Nanobody variants against a bacterial glycerophosphoryl diester phosphodiesterase

A glutamate stood among leucines on a helix of the target, a bacterial glycerophosphoryl diester phosphodiesterase, placing a charge in the middle of a largely nonpolar site. A nanobody facing this site was mutated, and each variant was compared with the running best. Every target and binder complex described here was modelled, and the binding outcomes drawn from those models were predictions, not measurements.

Target sequence: MQIIAHRGASGDYPENTLLAIEQAVLQGADAVEIDVFAVDGELIVIHDHHLARTTNGSGSIYQHSLAQLQQLDAGRGQRIPTLWQVLQLLAPTTLWLNIELKGDNTVAPLLSLLKRAERELQFDVNRLLISSFNHHLLAALKQQQPALKLGALTASLAIDYAAFARQLNAYSVNCDVSFINQAFVADAKARGLKVYVYTVDQADDIARMAEYGVDGIFSNYPARSRQQLAAQP

Starting nanobody: EVQLVESGGGVVQPGGSLRLSCAASGFTLSSYYMYWYRQAAGIERELIATIGILGYIFYVDSVKGRFTISRDNSENTMYLQMNSLRAEDTGLYYCARGPFISRGILYWGQGTLVTVSS

Here is the predicted structure of the unmutated complex.
Amino acid sequence: MQIIAHRGASGDYPENTLLAIEQAVLQGADAVEIDVFAVDGELIVIHDHHLARTTNGSGSIYQHSLAQLQQLDAGRGQRIPTLWQVLQLLAPTTLWLNIELKGDNTVAPLLSLLKRAERELQFDVNRLLISSFNHHLLAALKQQQPALKLGALTASLAIDYAAFARQLNAYSVNCDVSFINQAFVADAKARGLKVYVYTVDQADDIARMAEYGVDGIFSNYPARSRQQLAAQP
Amino acid sequence: EVQLVESGGGVVQPGGSLRLSCAASGFTLSSYYMYWYRQAAGIERELIATIGILGYIFYVDSVKGRFTISRDNSENTMYLQMNSLRAEDTGLYYCARGPFISRGILYWGQGTLVTVSS
Repeated sequence: MQIIAHRGASGDYPENTLLAIEQAVLQGADAVEIDVFAVDGELIVIHDHHLARTTNGSGSIYQHSLAQLQQLDAGRGQRIPTLWQVLQLLAPTTLWLNIELKGDNTVAPLLSLLKRAERELQFDVNRLLISSFNHHLLAALKQQQPALKLGALTASLAIDYAAFARQLNAYSVNCDVSFINQAFVADAKARGLKVYVYTVDQADDIARMAEYGVDGIFSNYPARSRQQLAAQP
Repeated sequence: EVQLVESGGGVVQPGGSLRLSCAASGFTLSSYYMYWYRQAAGIERELIATIGILGYIFYVDSVKGRFTISRDNSENTMYLQMNSLRAEDTGLYYCARGPFISRGILYWGQGTLVTVSS
């Protein structure tokens, strides 16, 4: 079972910052998950489209220039990163990266940036999972770059379980720990899908995910979750 | 050729201090994730400290507050300052170069022996 650092090592460090991302590498995560929006043709790394929860700024990200956003404090003196900065940081590692697309205009700048990352950083696209709750963004990606691994996110337990992810030809289905059950995992596996579960930080939930045989968990505490997983019989 | 050479090990009394060095050649140390491990007799190697490309640091709980990892990029050398040494710190100390702690794909040095005894 892989451990994916949710917004980096965000339990102890400011989420979606280079500090939290590098801490995830140092703490032995298998992968990092980040959230991206497009502003001024750049992909920026932040979860909310409003600034107030994680920065000293206010209002919508779309009401600011990229230069204004880059001046904000995203916690402990960290800046809002660009996706390019994250790719540079992870390039010398073997970690894979889950990029969650949040904004409607993220597909074109993502595809352009990933071509650059392959060329300049030798960042193999097989190290990427592109996820979204907006499955239309995933469909557009699949049409334009069929080699990309897609993660179909859901916040609901569908009557036909993981069928929507199969319809997208996704690599994985990414679902909420609060509703996952053995029947869902069995259905996803029968469809040839990986199962990733968010957000799993509690020891009893980690044990339950291991028992279900899920392929990975999103955790805010990668070192702690690694220790809890290693302690399982 | 990638090489890592540890030095600075020795015999020290409990409560004492040692500074280990890891001289790197064949690569730029600051471009990689760098690690200190230790191995006590009959035990698997354990991670103790890590320094990242951005210079952020992680310590395991057993050494946190007693050990300090650092690097000198001009000398292409990493250090481990060990203070308040205990008998359980006795072992062979290795430096290693990433890419990645959880995959076991590391370039290793030969190790330097630290013995903490009265």

Residues were numbered sequentially along each chain, not by an antibody scheme. The glutamate, target E22, formed hydrogen bonds with the binder's CDR2 backbone from I53 to Y56, and with Y33 in CDR1. Binder T50 and F58 lay against target L26, while P99 in CDR3 rested on target T94.

The first variant, R103Q in CDR3, was predicted to bind far worse than the starting design. The arginine had only grazed target T94, yet with glutamine the nanobody could not be placed reliably. The mutation removed a positive charge, but so faint a contact did not explain the loss.

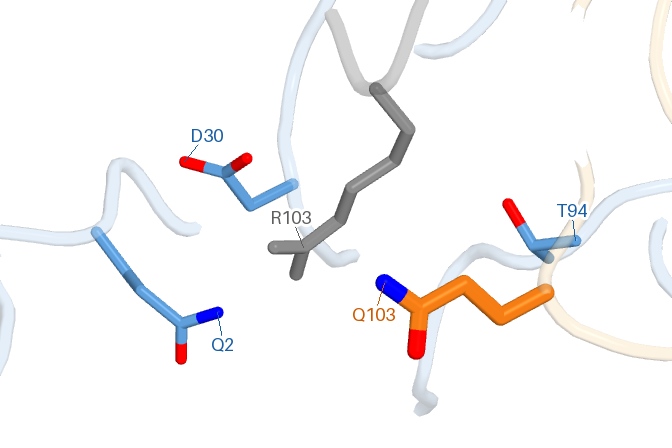
R103Q is overlaid on the earlier pose near target Q2, D30 and T94, with the old side chain gray, the new one orange and target residues blue. These views use one predicted model apiece and draw its polar contacts as dashes; the text goes by what most predictions agree on, which may be fewer bonds.

With T50L/R103K, computed binding went down sharply, and the model gave no dependable arrangement. Lysine kept the charge at binder position 103, while leucine added bulk where T50 in CDR2 had met target L26. Either mutation could have been responsible, and the starting design remained the running best.

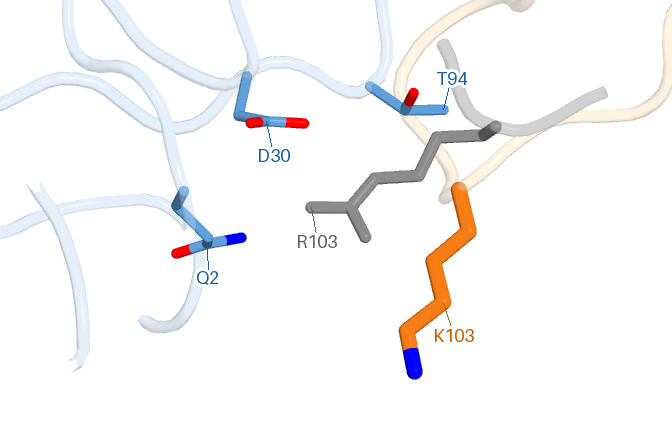
R103K is overlaid on the earlier pose beside target Q2, D30 and T94.

I101Y, in CDR3, was predicted to bind better and became the running best. The isoleucine had made no consistent contact, whereas the tyrosine lay against target Q122 and hydrogen-bonded to it. Binder Y33 also gained a hydrogen bond to the backbone of target L89, so the benefit may have come partly from a change in how the nanobody sat.

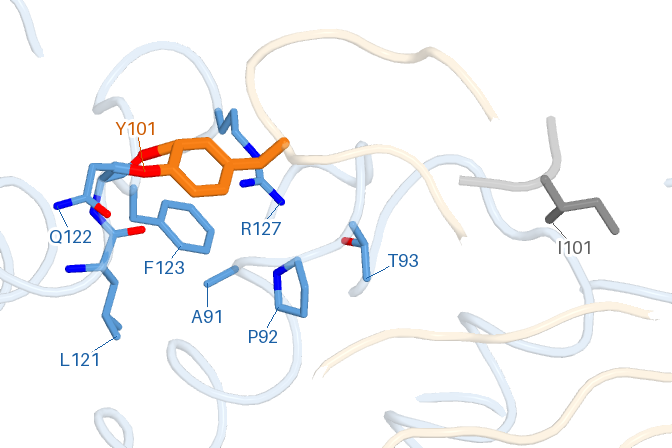
I101Y is shown near target T93, Q122 and R127, with the old binder overlaid on the new pose.

Predicted affinity was far lower for L54F in CDR2. The leucine had fitted against target L18, E22 and L89 while its backbone bonded to E22. With phenylalanine, no trustworthy complex emerged, suggesting that a larger, rigid ring did not suit this space even though it was hydrophobic.

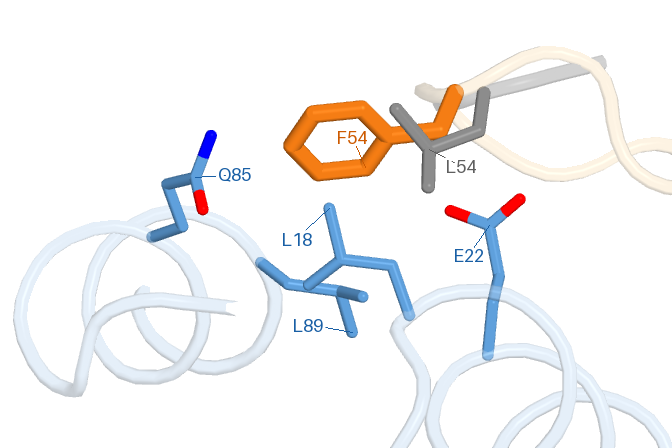
L54F is shown with target L18, E22, Q85 and L89.

Y33R/G52R changed CDR1 and CDR2 together, and predicted binding was much weaker. Binder Y33 had touched target E22, V25, L26 and T93 besides making its hydrogen bonds, while G52 had only brushed E22 and L26. The variant had no reliable placement. Arginines near a glutamate can look attractive, but these cost a well-seated ring and added bulk in place of a glycine. Their separate effects were unknown.

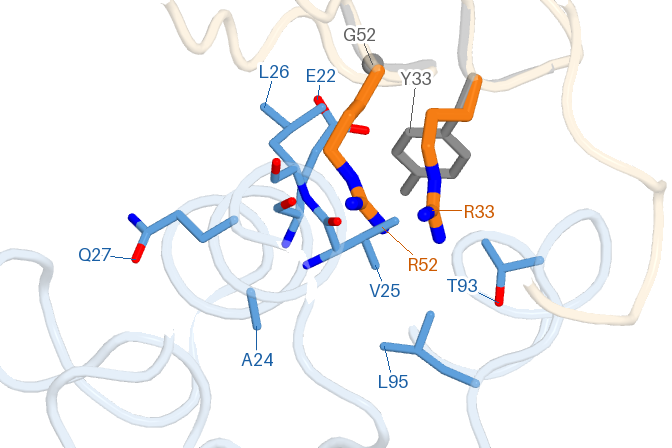
Y33R/G52R is overlaid on the earlier pose near target E22, V25, L26 and T93.

Computed binding went up with F100T in CDR3, which joined I101Y in the running best. The phenylalanine had scarcely reached target P92, but the smaller threonine settled against it. Next door, binder Y101 gained a hydrogen bond between its backbone and that of target T93. A compact side chain probably let the two loops approach more closely.

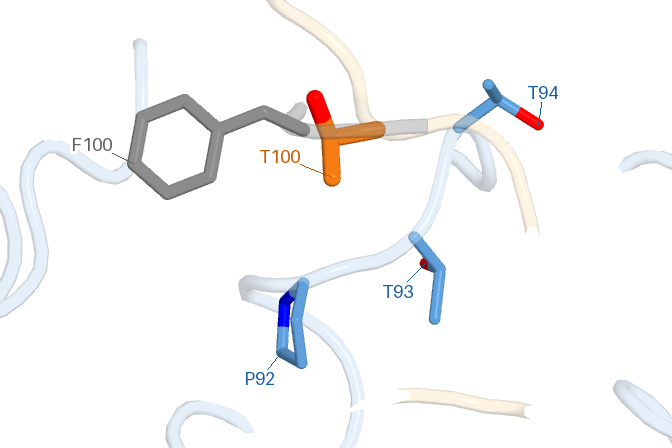
F100T is shown beside target P92, T93 and T94.

The CDR2 pair I57T/F58Y gave higher predicted affinity and was carried forward. In the preceding running best, binder I57 only skimmed target Q23 and L26, and F58 leaned on L26. Afterwards, the T57 backbone hydrogen-bonded to Q23, and Y58 covered both L26 and Q27, contacts that the starting model had also shown at these positions. More polar side chains plausibly suited the neighbouring glutamines, though neither mutation was tested alone.

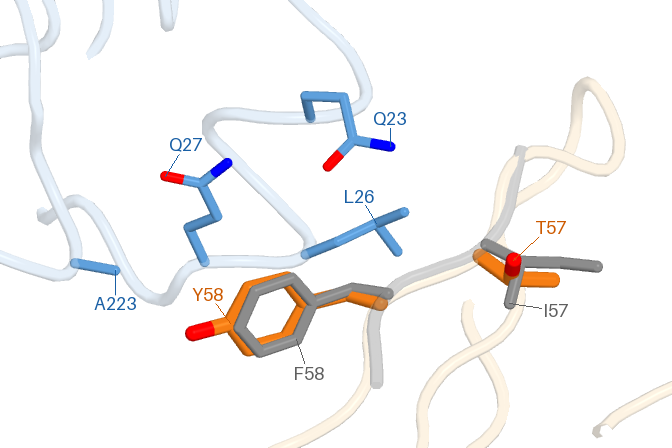
I57T/F58Y is shown with target Q23, L26, Q27 and A223.

I53G, in CDR2, was predicted to bind far worse. Glycine kept the backbone bond to target E22 but gave up the isoleucine's contact with P92. Binder G55 also lost its bond to E22, L54 left target L18, and T100 left P92. New CDR3 contacts with target T93 and L95 did not compensate. The isoleucine seemed to brace the surrounding interface.

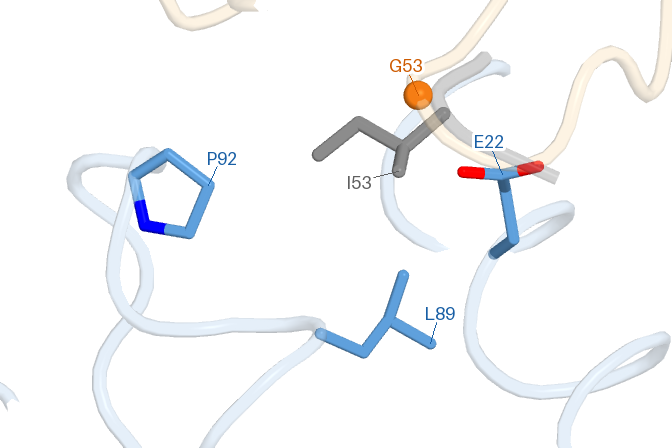
I53G is shown with target E22, L89 and P92.

For S31R/Y56H, in CDR1 and CDR2, predicted binding was weaker. Binder position 31 made only glancing contact with target P92 before and after. H56 stayed against target L19 and added a hydrogen bond to E22, but lacked the tyrosine's packing against E22 and its bond to Q78. Binder G55, T100 and Y101 also lost their respective interactions with target E22, P92 and D124. The contacts pointed toward position 56, without ruling out S31R.

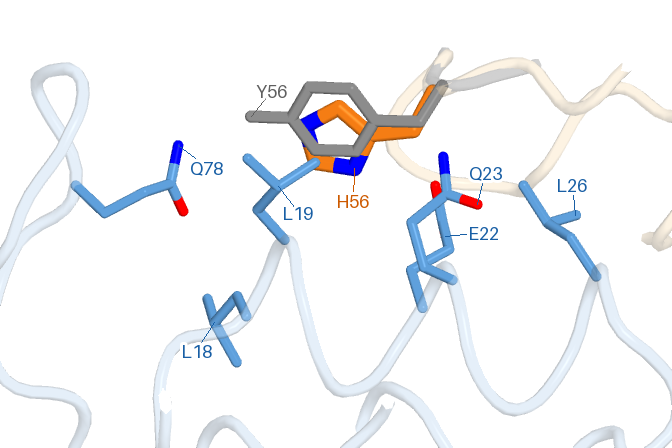
Y56H is shown among target L19, E22, Q23 and Q78.

Y101G left computed binding about the same, and the running best kept its tyrosine. By then the ring lay against target D124 and R127. Glycine lost those contacts but retained the backbone bond to target T93, so the ring appeared dispensable in this setting. The earlier gain from I101Y may have owed something to removing isoleucine, whose branching restricts the backbone.

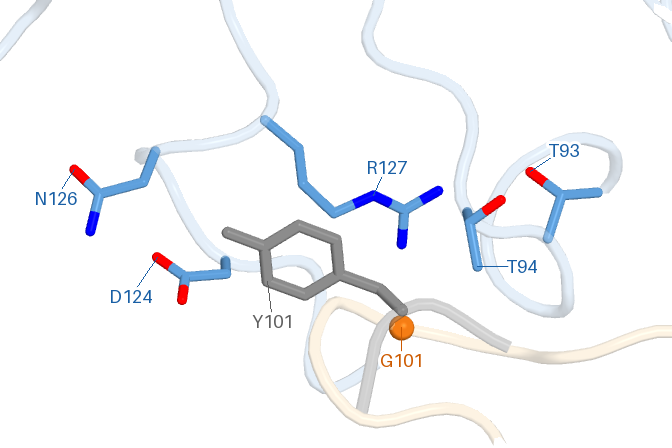
Y101G is shown with target T93, D124 and R127.

Predicted affinity was lower with G55Y in CDR2. The glycine backbone had hydrogen-bonded to target E22, whereas tyrosine made only marginal contact with it. Glycine permits backbone angles that other residues resist, and this turn probably relied on that freedom.

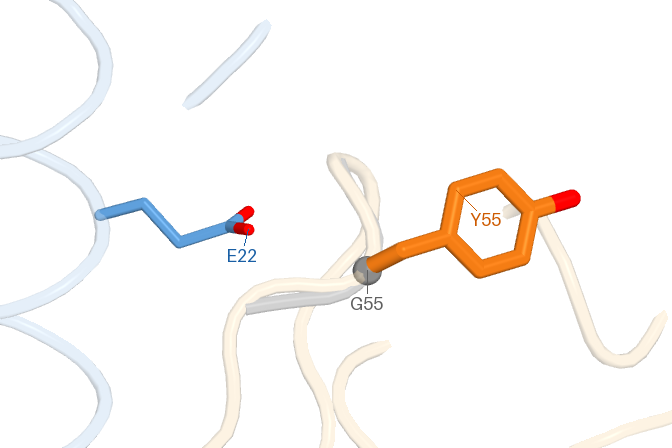
G55Y is shown beside target E22.

L54Y was predicted to bind much worse. The tyrosine still met target L18 and L89, kept its backbone bond to E22, and added hydrogen bonds to Q88 and the backbone of Q85. However, it no longer packed against E22, and binder G55 lost its bond there. Together with L54F, this suggested that a ring at position 54 disturbed the loop around the glutamate, at a cost that new hydrogen bonds could not repay.

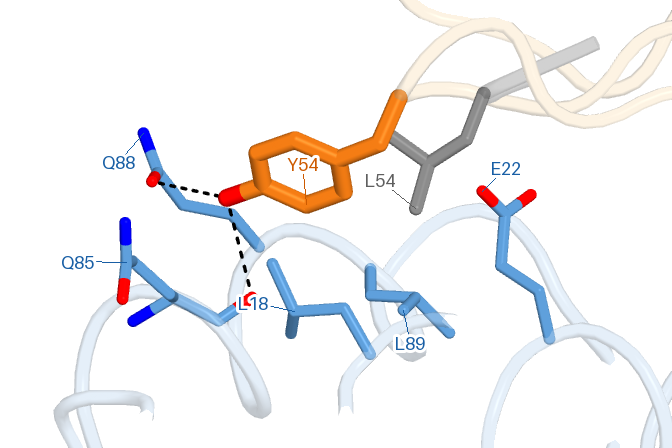
L54Y is shown with target L18, E22, Q85, Q88 and L89.

With Y56R, computed binding went down steeply. Arginine stayed against target L19 but lost the tyrosine's interactions with E22 and Q78. Along CDR2, G55 lost its bond to target E22, T57 its bond to Q23, and Y58 its contact with Q27. As Y56H had hinted, the tyrosine's shape and reach seemed to matter more than an ability to pair with the glutamate.

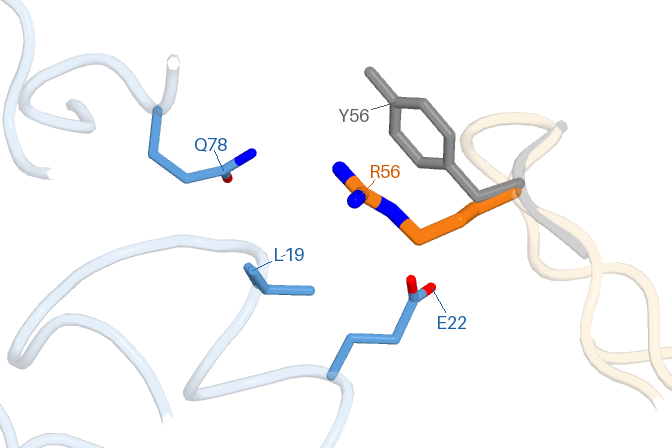
Y56R is shown near target L19, E22 and Q78, with the old binder overlaid on the new pose.

Predicted binding was weaker for T100W in CDR3. Tryptophan lost the threonine's contact with target P92 and hardly reached T94, while binder Y101 traded target D124 for T94. Both aromatic residues tried at position 100 thus fared worse than threonine, consistent with limited room beside the target loop.

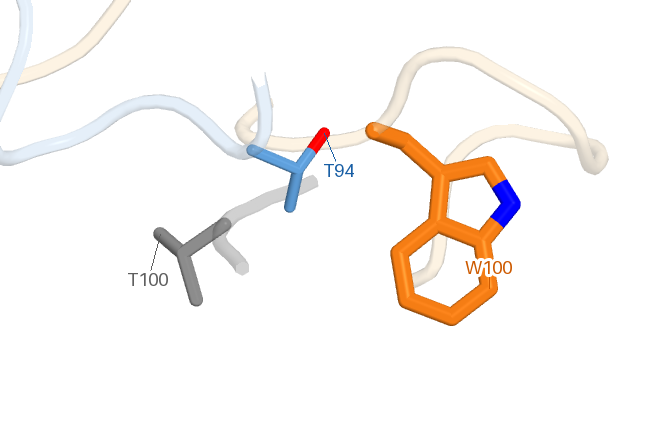
T100W is shown near target T94, with the old binder overlaid on the new pose.

The best design overall carried I57T/F58Y/F100T/I101Y. It was predicted to bind far better than the start, and its interface was modelled with confidence.

Final nanobody: EVQLVESGGGVVQPGGSLRLSCAASGFTLSSYYMYWYRQAAGIERELIATIGILGYTYYVDSVKGRFTISRDNSENTMYLQMNSLRAEDTGLYYCARGPTYSRGILYWGQGTLVTVSS

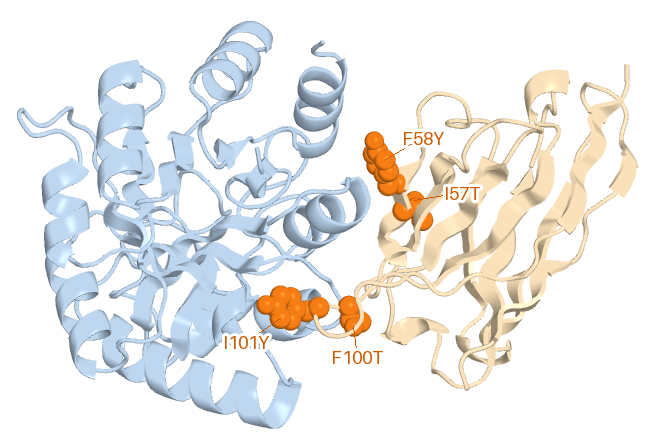
The whole final complex is shown with the target pale blue, the binder pale orange and the side chains that differ from the start as orange spheres.

Against this target, the predictions favored a CDR2 backbone wrapped around target E22, supported by binder Y33, aliphatic side chains at 53 and 54, glycine at 55 and tyrosine at 56. They preferred binder T57 and Y58, as a pair, beside target Q23, L26 and Q27. In CDR3 they favored a compact residue at 100 against target P92, a residue at 101 whose backbone could bond to T93, and keeping R103, for reasons the contacts left unclear. The changes to avoid were aromatic rings at binder positions 54, 55 and 100, removal of the side chain at 53, and replacement of the tyrosines around the glutamate with arginine.